Student: The target is a TraR/DksA family transcriptional regulator from Gammaproteobacteria: MVDRLDKLLTLKEELSARIAKINTELHNRRTSGKFSEQVVDRQNDDVLLNLKSEAEQELEQINHALTKIENSVYGICEKCHGKISSERLDAIPFAANCRNCFE

The starting nanobody, numbered sequentially along its chain, is: EVKLVESGGGLVQPGGSLRLSCAASGSLFPLSVMGWYRQTPGKQRDLVADILIDGSTKYGDSVKGRFTISRDNTKNTVYLQMNSLKPEDTAVYYCYGRYPDEPDYWGQGTQVTVSS

Modelled complex:
């Protein structure tokens, strides 16, 4: 429990910092004045927006797992109410469902 | 060590009602899941209903709309209100409790018999 809480908090910090860096880069590119830089920036903006979206989705799952800890239901599958295996939680600390219900 | 004690079983006519209770003792924290399975002779245990500490519920298909599960976390107790009882509800009803990192806890069972 404590080890997985530490893993979740570390992941949260890493993803939050990644999102902040992406936001800063998007802001800096949008203030460029040159047309050729704007065209390249739009192509790179799409990549950065996709990376941001992926990080935000994972962060949402991490925050959900932290809420489950607060509510004393961490490690319980949301679909079947069975236990999520230790192996699965070691690999994916924010898993909300057991392997059988995830598919 | 957690001990589960069931009460409220018995004999009832079809269409009648019963309320089962199950109290958990010997725990410092509310169980993450509490609920009921039932078993008829020669068959596997079937989920009747369970309820998470956060209030989320799950029901077996054959009891939806007739049975209501609830819990009182301050008393570490789960309740099963069984309405519109049918002969096929006749079974031994087992209380169970679950923490994520421990084996499940089980009561000794209480008989429910629905017969005229």
């Amino acid at each position: 429990m404590v080890d997985r809480l530490d893993k979740l908090l570390t992941l949260k910090e890493e993803l939050s910092a990644r999102i902040a860096k992406i936001n800063t880069e998007l802001h800096n590119r949008r203030t460029s004045g040159k047309f050729s830089e704007q065209v390249v920036d739009r192509q790179n903006d799409d990549v950065l927006l996709n990376l941001k979206s992926e990080a935000e989705q994972e962060l949402e799952q991490i925050n959900h797992a932290l809420t489950k800890i607060e509510n004393s239901v961490y490690g319980i599958c949301e679909k079947c109410h069975g236990k999520i295996s230790s192996e699965r939680l070691d690999a994916i600390p924010f898993a909300a469902n057991c392997r059988n219900c995830f598919e | 060590e957690v001990k589960l004690v069931e009460s409220g079983g018995g004999l009832v006519q079809p269409g009648g009602s019963l309320r089962l209770s199950c109290a958990a003792s010997g725990s410092l924290f509310p169980l993450s899941v509490m609920g009921w399975y039932r078993q008829t002779p020669g068959k596997q245990r079937d989920l009747v209903a369970d309820i998470l500490i956060d209030g989320s519920t799950k029901y077996g298909d054959s009891v939806k709309g007739r049975f209501t599960i609830s819990r009182d976390n301050t008393k570490n107790t789960v309740y099963l209100q069984m309405n519109s009882l049918k002969p096929e509800d006749t079974a031994v009803y087992y209380c169970y409790g679950r923490y994520p990192d421990e084996p499940d806890y089980w009561g000794q069972g209480t008989q429910v018999t629905v017969s005229s």

Tutor: Every structure here is computed, and every change in binding reflects how a prediction rates the interface rather than a measurement.

Student: What does D to M at position 104 do? In the starting design, our reference, this CDR3 aspartate forms a salt bridge with the target's K83.

Tutor: The modelled interface deteriorates, and the mutant has no reliable placement on the target. Methionine cannot pair with lysine's positive charge, so losing the salt bridge is a plausible cause.

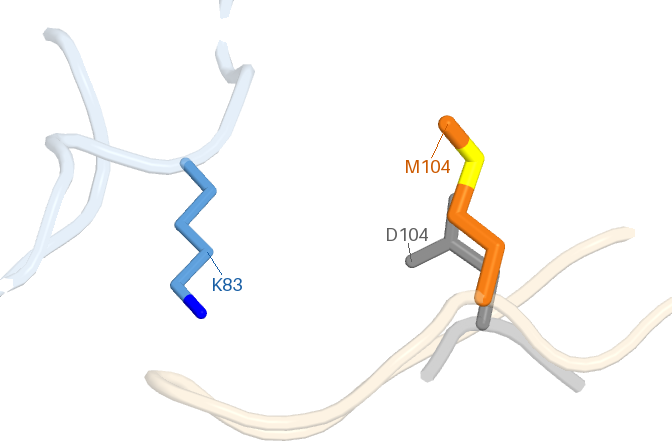
D to M at position 104 beside target K83, with the old side chain gray, the new one orange and target residues blue. Throughout, dashed lines are the polar contacts of just the one model drawn; the text goes by what most predictions agree on, which may be fewer bonds.

Student: What about V to Y at position 33, in CDR1? The valine rests against the target's I76.

Tutor: This mutant comes out far behind in the prediction. Its position on the target is too uncertain to read contacts from, but an aromatic ring may be too bulky for the space valine fills.

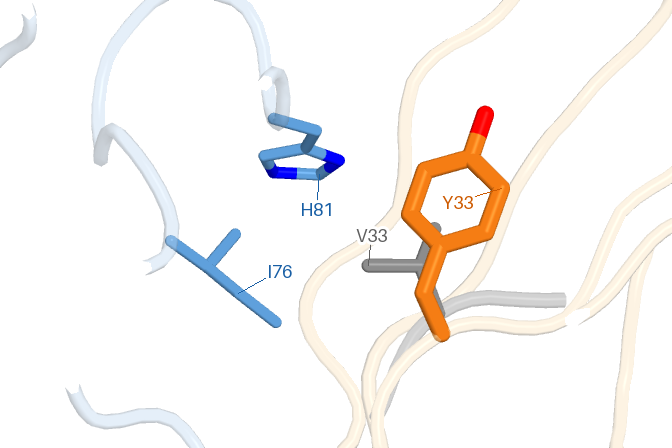
V to Y at position 33, with target I76 and H81.

Student: And Y to E at position 99? This CDR3 tyrosine only grazes the target's K83.

Tutor: The modelled interface improves, and the mutant becomes the reference. E99 itself still hardly reaches K83, but the binder's K58 gains contact with target H81, and its D101 gains a hydrogen bond to target S86. The benefit may be indirect, through how CDR3 settles.

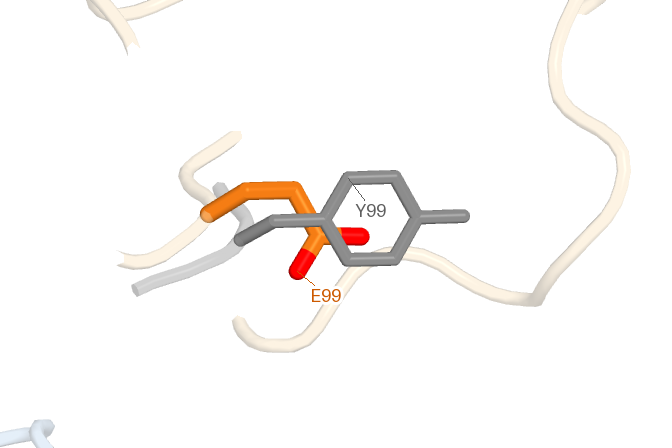
Y to E at position 99, with no target residue near enough to draw.

Student: How does S to P at position 32 fare? In the current reference, this CDR1 serine lies against the target's I76.

Tutor: The prediction is essentially unchanged, so the reference keeps serine. Proline also touches I76, and its compact ring seems to fit the available room.

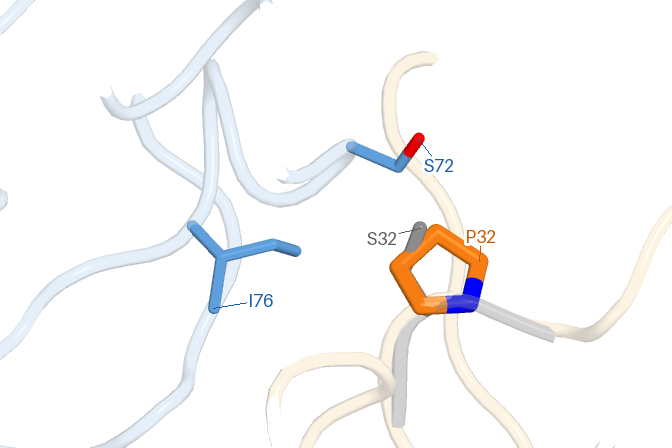
S to P at position 32, with target S72 and I76.

Student: In CDR2, what happens with I to A at position 53? The isoleucine presses against the target's S72.

Tutor: The modelled interface improves greatly, making this the new reference, with both E99 and A53. Alanine only brushes target N71, S72 and V73. Perhaps a large, greasy side chain suits the polar S72 poorly, and trimming it lets CDR2 sit more comfortably against the target.

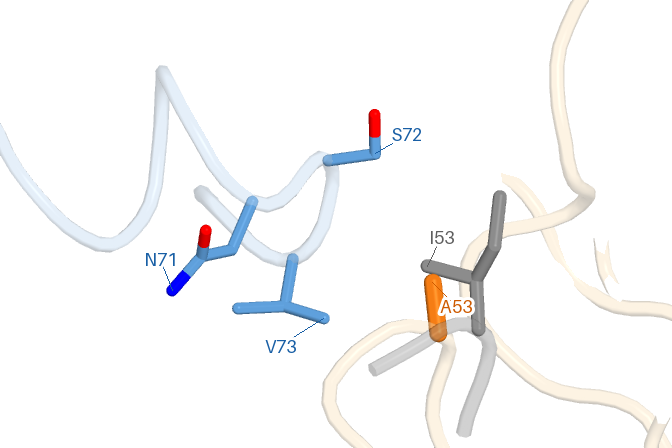
I to A at position 53, with target N71, S72 and V73.

Student: What about D to E at position 101? This CDR3 aspartate hydrogen-bonds to the target's S86.

Tutor: The mutant comes out about level, and D101 stays. Glutamate keeps the bond to S86 and, with its longer reach, adds a salt bridge to target R4. An extra charge pair need not help, possibly because water competes for both partners.

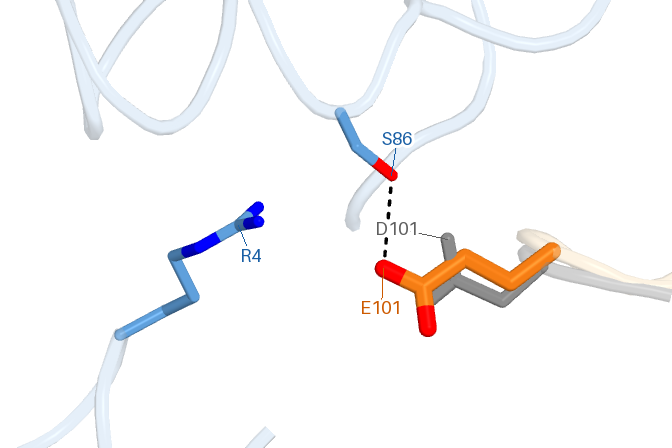
D to E at position 101, with target R4 and S86.

Student: Take S to D at position 32. In this reference, the serine touches target I76 and also hydrogen-bonds to the backbone of target S72.

Tutor: The modelled interface deteriorates sharply. Aspartate still touches I76, but the hydrogen bond is gone. Since proline was tolerated on the earlier reference without that bond, the greater problem may be a negative charge in a snug, partly hydrophobic spot.

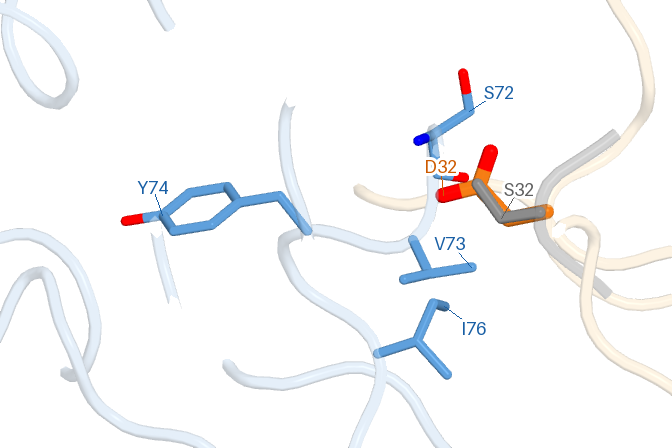
S to D at position 32, with target S72, V73, Y74 and I76.

Student: And D to E at position 54? This CDR2 aspartate sits against the target's N71 and V73.

Tutor: There is no real change in the prediction, and the reference stands. Glutamate keeps the same charge and the same neighbours, so there appears to be room for the extra length.

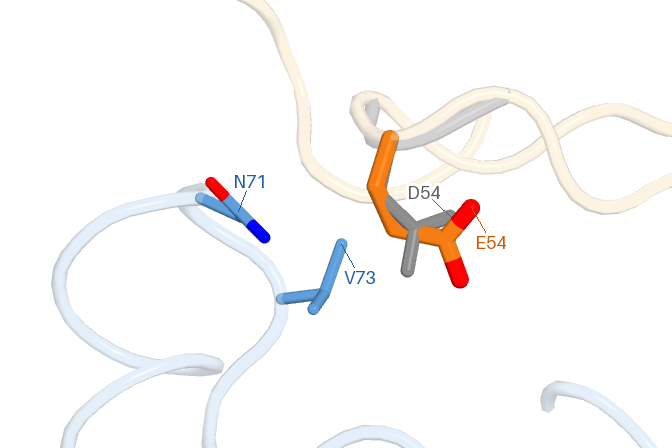
D to E at position 54, with target N71 and V73.

Student: What does S to M at position 32 do? Again the serine has its contact with target I76 and its bond to the S72 backbone.

Tutor: It puts the mutant far behind in the prediction. Methionine touches target S72, V73 and I76 but loses the hydrogen bond, so wider contact is no guarantee of a better fit. Taken with proline and aspartate, this suggests the position needs something compact and uncharged.

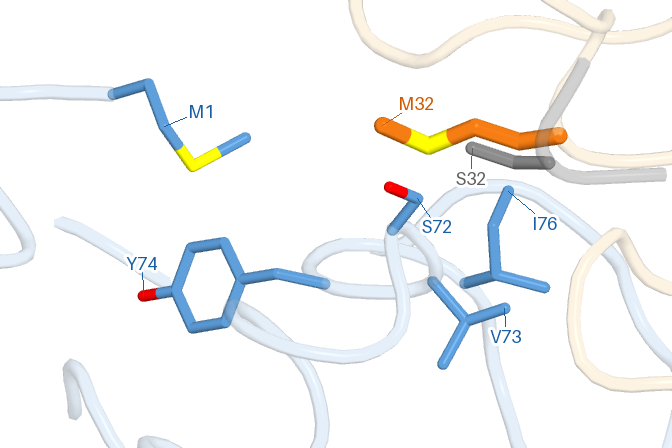
S to M at position 32, with target M1, S72, V73, Y74 and I76.

Student: How about P to E at position 103? This CDR3 proline makes only glancing contact with the target's K83.

Tutor: The modelled interface holds steady, and proline is kept. Glutamate is just as peripheral and forms no salt bridge with K83. Placing an acid near a lysine evidently does not ensure that they pair.

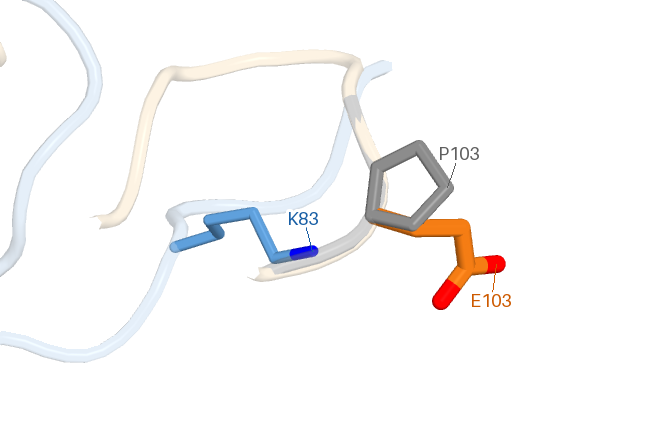
P to E at position 103, with target K83.

Student: What does V to Y at position 33 do now that the reference carries E99 and A53? The valine still rests on target I76.

Tutor: The mutant comes out behind in the prediction here too. Tyrosine lies against target H81 instead of I76. The binder's S32 and R98 also lose touch with I76, and R98 with target G82, which suggests that the ring pushes its neighbours off the surface.

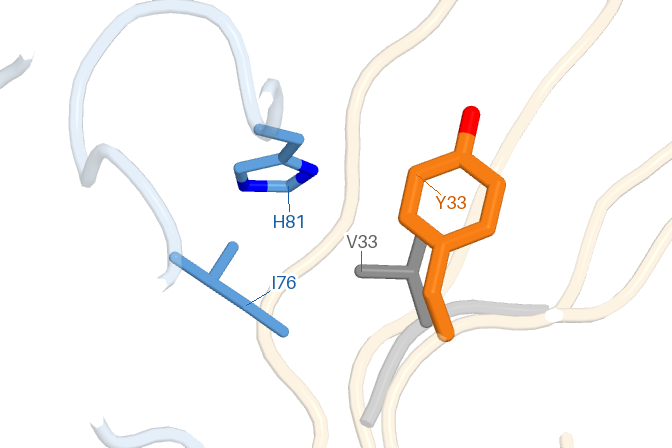
V to Y at position 33, with target I76 and H81.

Student: And E to N at position 99, where the glutamate only skims the target's K83?

Tutor: The two are about even in the prediction, so E99 remains. Asparagine skims K83 as well, while the binder's D101 gains a salt bridge with target R4. A negative charge seems unnecessary at 99, and the earlier gain may have come from exchanging tyrosine for something smaller and polar.

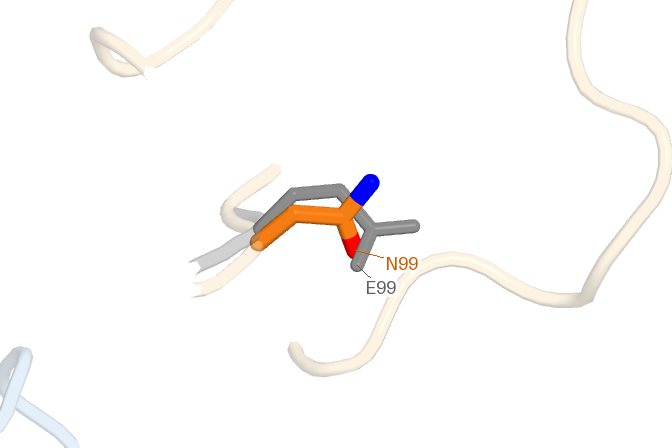
E to N at position 99, with no target residue near enough to draw.

Student: What about P to V at position 103? The proline, as before, is at the fringe of target K83.

Tutor: The modelled interface deteriorates severely. Valine has no consistent contact with the target, the binder's R98 loses target I76 and G82, and its P100 loses target G75. Glutamate was tolerated, so proline itself is not essential. Valine branches next to the backbone, which may favor a different shape for CDR3.

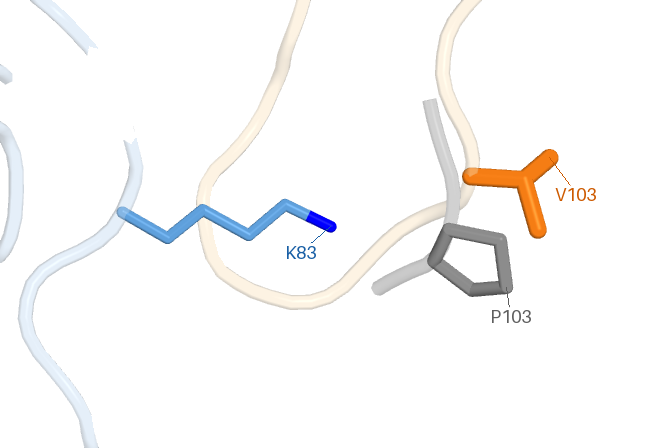
P to V at position 103, with target K83.

Student: How does V to I at position 33 fare, given the valine's contact with target I76?

Tutor: It falls far behind in the prediction. Isoleucine keeps I76 and also reaches target H81, but the binder's R98 loses target G82, as it did with tyrosine. Even one extra carbon seems to crowd this site.

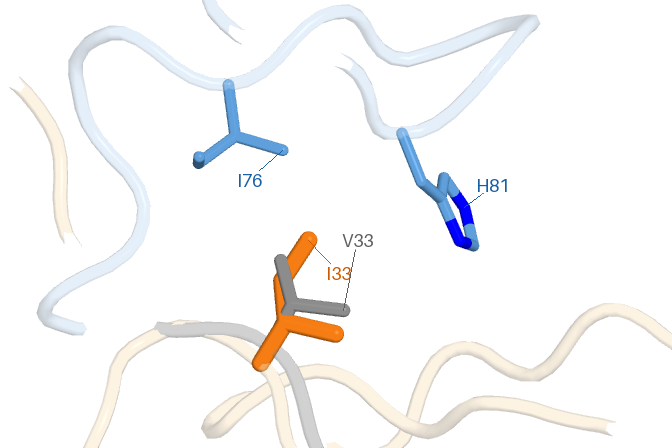
V to I at position 33, with target I76 and H81.

Student: And E to G at position 102? This CDR3 glutamate hydrogen-bonds to the target's K83 through its own backbone.

Tutor: The modelled interface deteriorates. Glycine preserves that backbone bond, but the binder's D101 loses its bond to target S86. Glycine's flexibility may loosen the loop, although the lost negative charge could also matter.

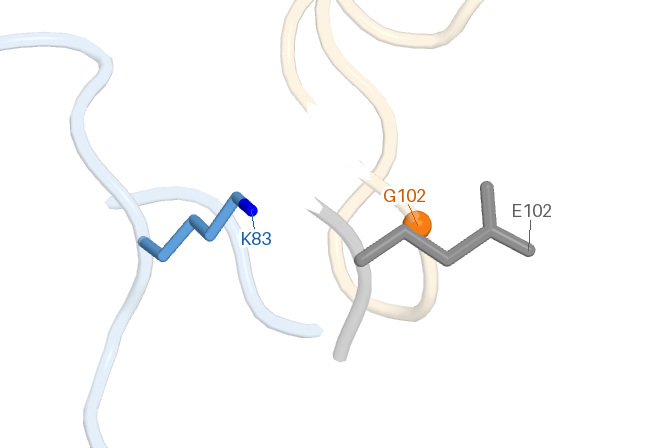
E to G at position 102, with target K83.

Student: What happens with D to S at position 50? This CDR2 aspartate both hydrogen-bonds to the target's H81 and lies against it.

Tutor: The prediction hardly moves, and the reference keeps D50. Serine gives up the close packing but retains the hydrogen bond, so a polar partner for the histidine may be enough, charged or not.

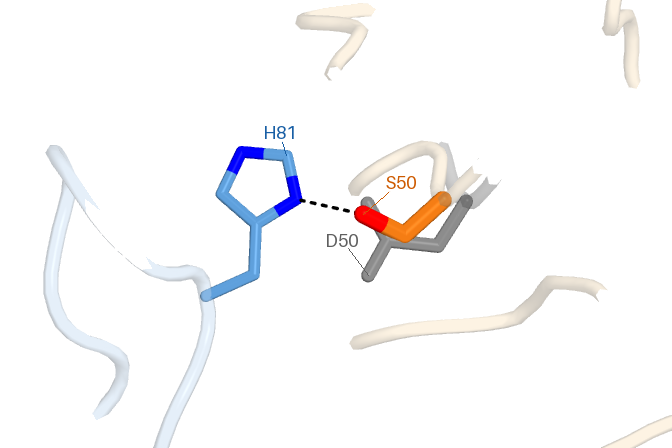
D to S at position 50, with target H81.

Student: Which design is best overall?

Tutor: The one with two replacements, Y to E at position 99 and I to A at position 53. It comes out far ahead of the start in the prediction, with moderate confidence in its interface. Its sequence is: EVKLVESGGGLVQPGGSLRLSCAASGSLFPLSVMGWYRQTPGKQRDLVADILADGSTKYGDSVKGRFTISRDNTKNTVYLQMNSLKPEDTAVYYCYGREPDEPDYWGQGTQVTVSS

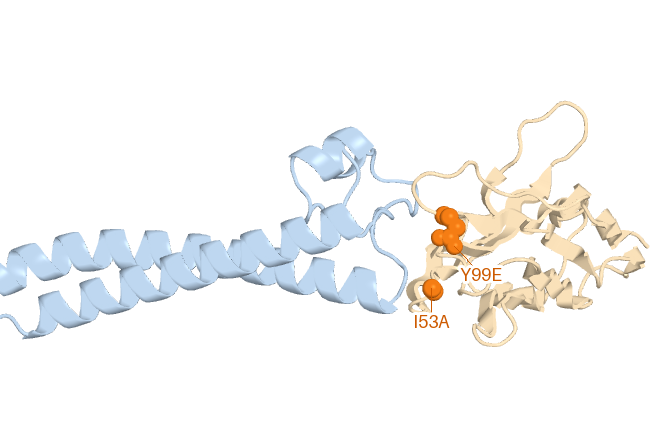
The whole final complex, with the target pale blue, the binder pale orange and the side chains that differ from the start as orange spheres.

Student: So what does this target want from a binder?

Tutor: The predictions favor a close, uncrowded fit on the target's loop residues from S72 to K83. Target I76 is surrounded by the binder's S32, V33, L52, R98 and P100. Of those, 32 does best compact and uncharged, and 33 as valine rather than anything larger. L52, R98 and P100 were never varied, so their importance is inferred from contacts alone, as is that of K58 against target C80 and H81.

Around that core, the predictions favor polar partners: aspartate or serine at 50 for target H81, an acid at 101 for target S86, and aspartate at 104 for target K83. Either acid serves at 54. Both gains came from removing bulk at the edges, leaving a small residue at 53 and a smaller polar one at 99.

The predictions argue against aspartate or methionine at 32, enlarging 33 and removing the charge at 104. They also disfavor glycine at 102 and valine at 103, which seem to unsettle neighbouring CDR3 contacts.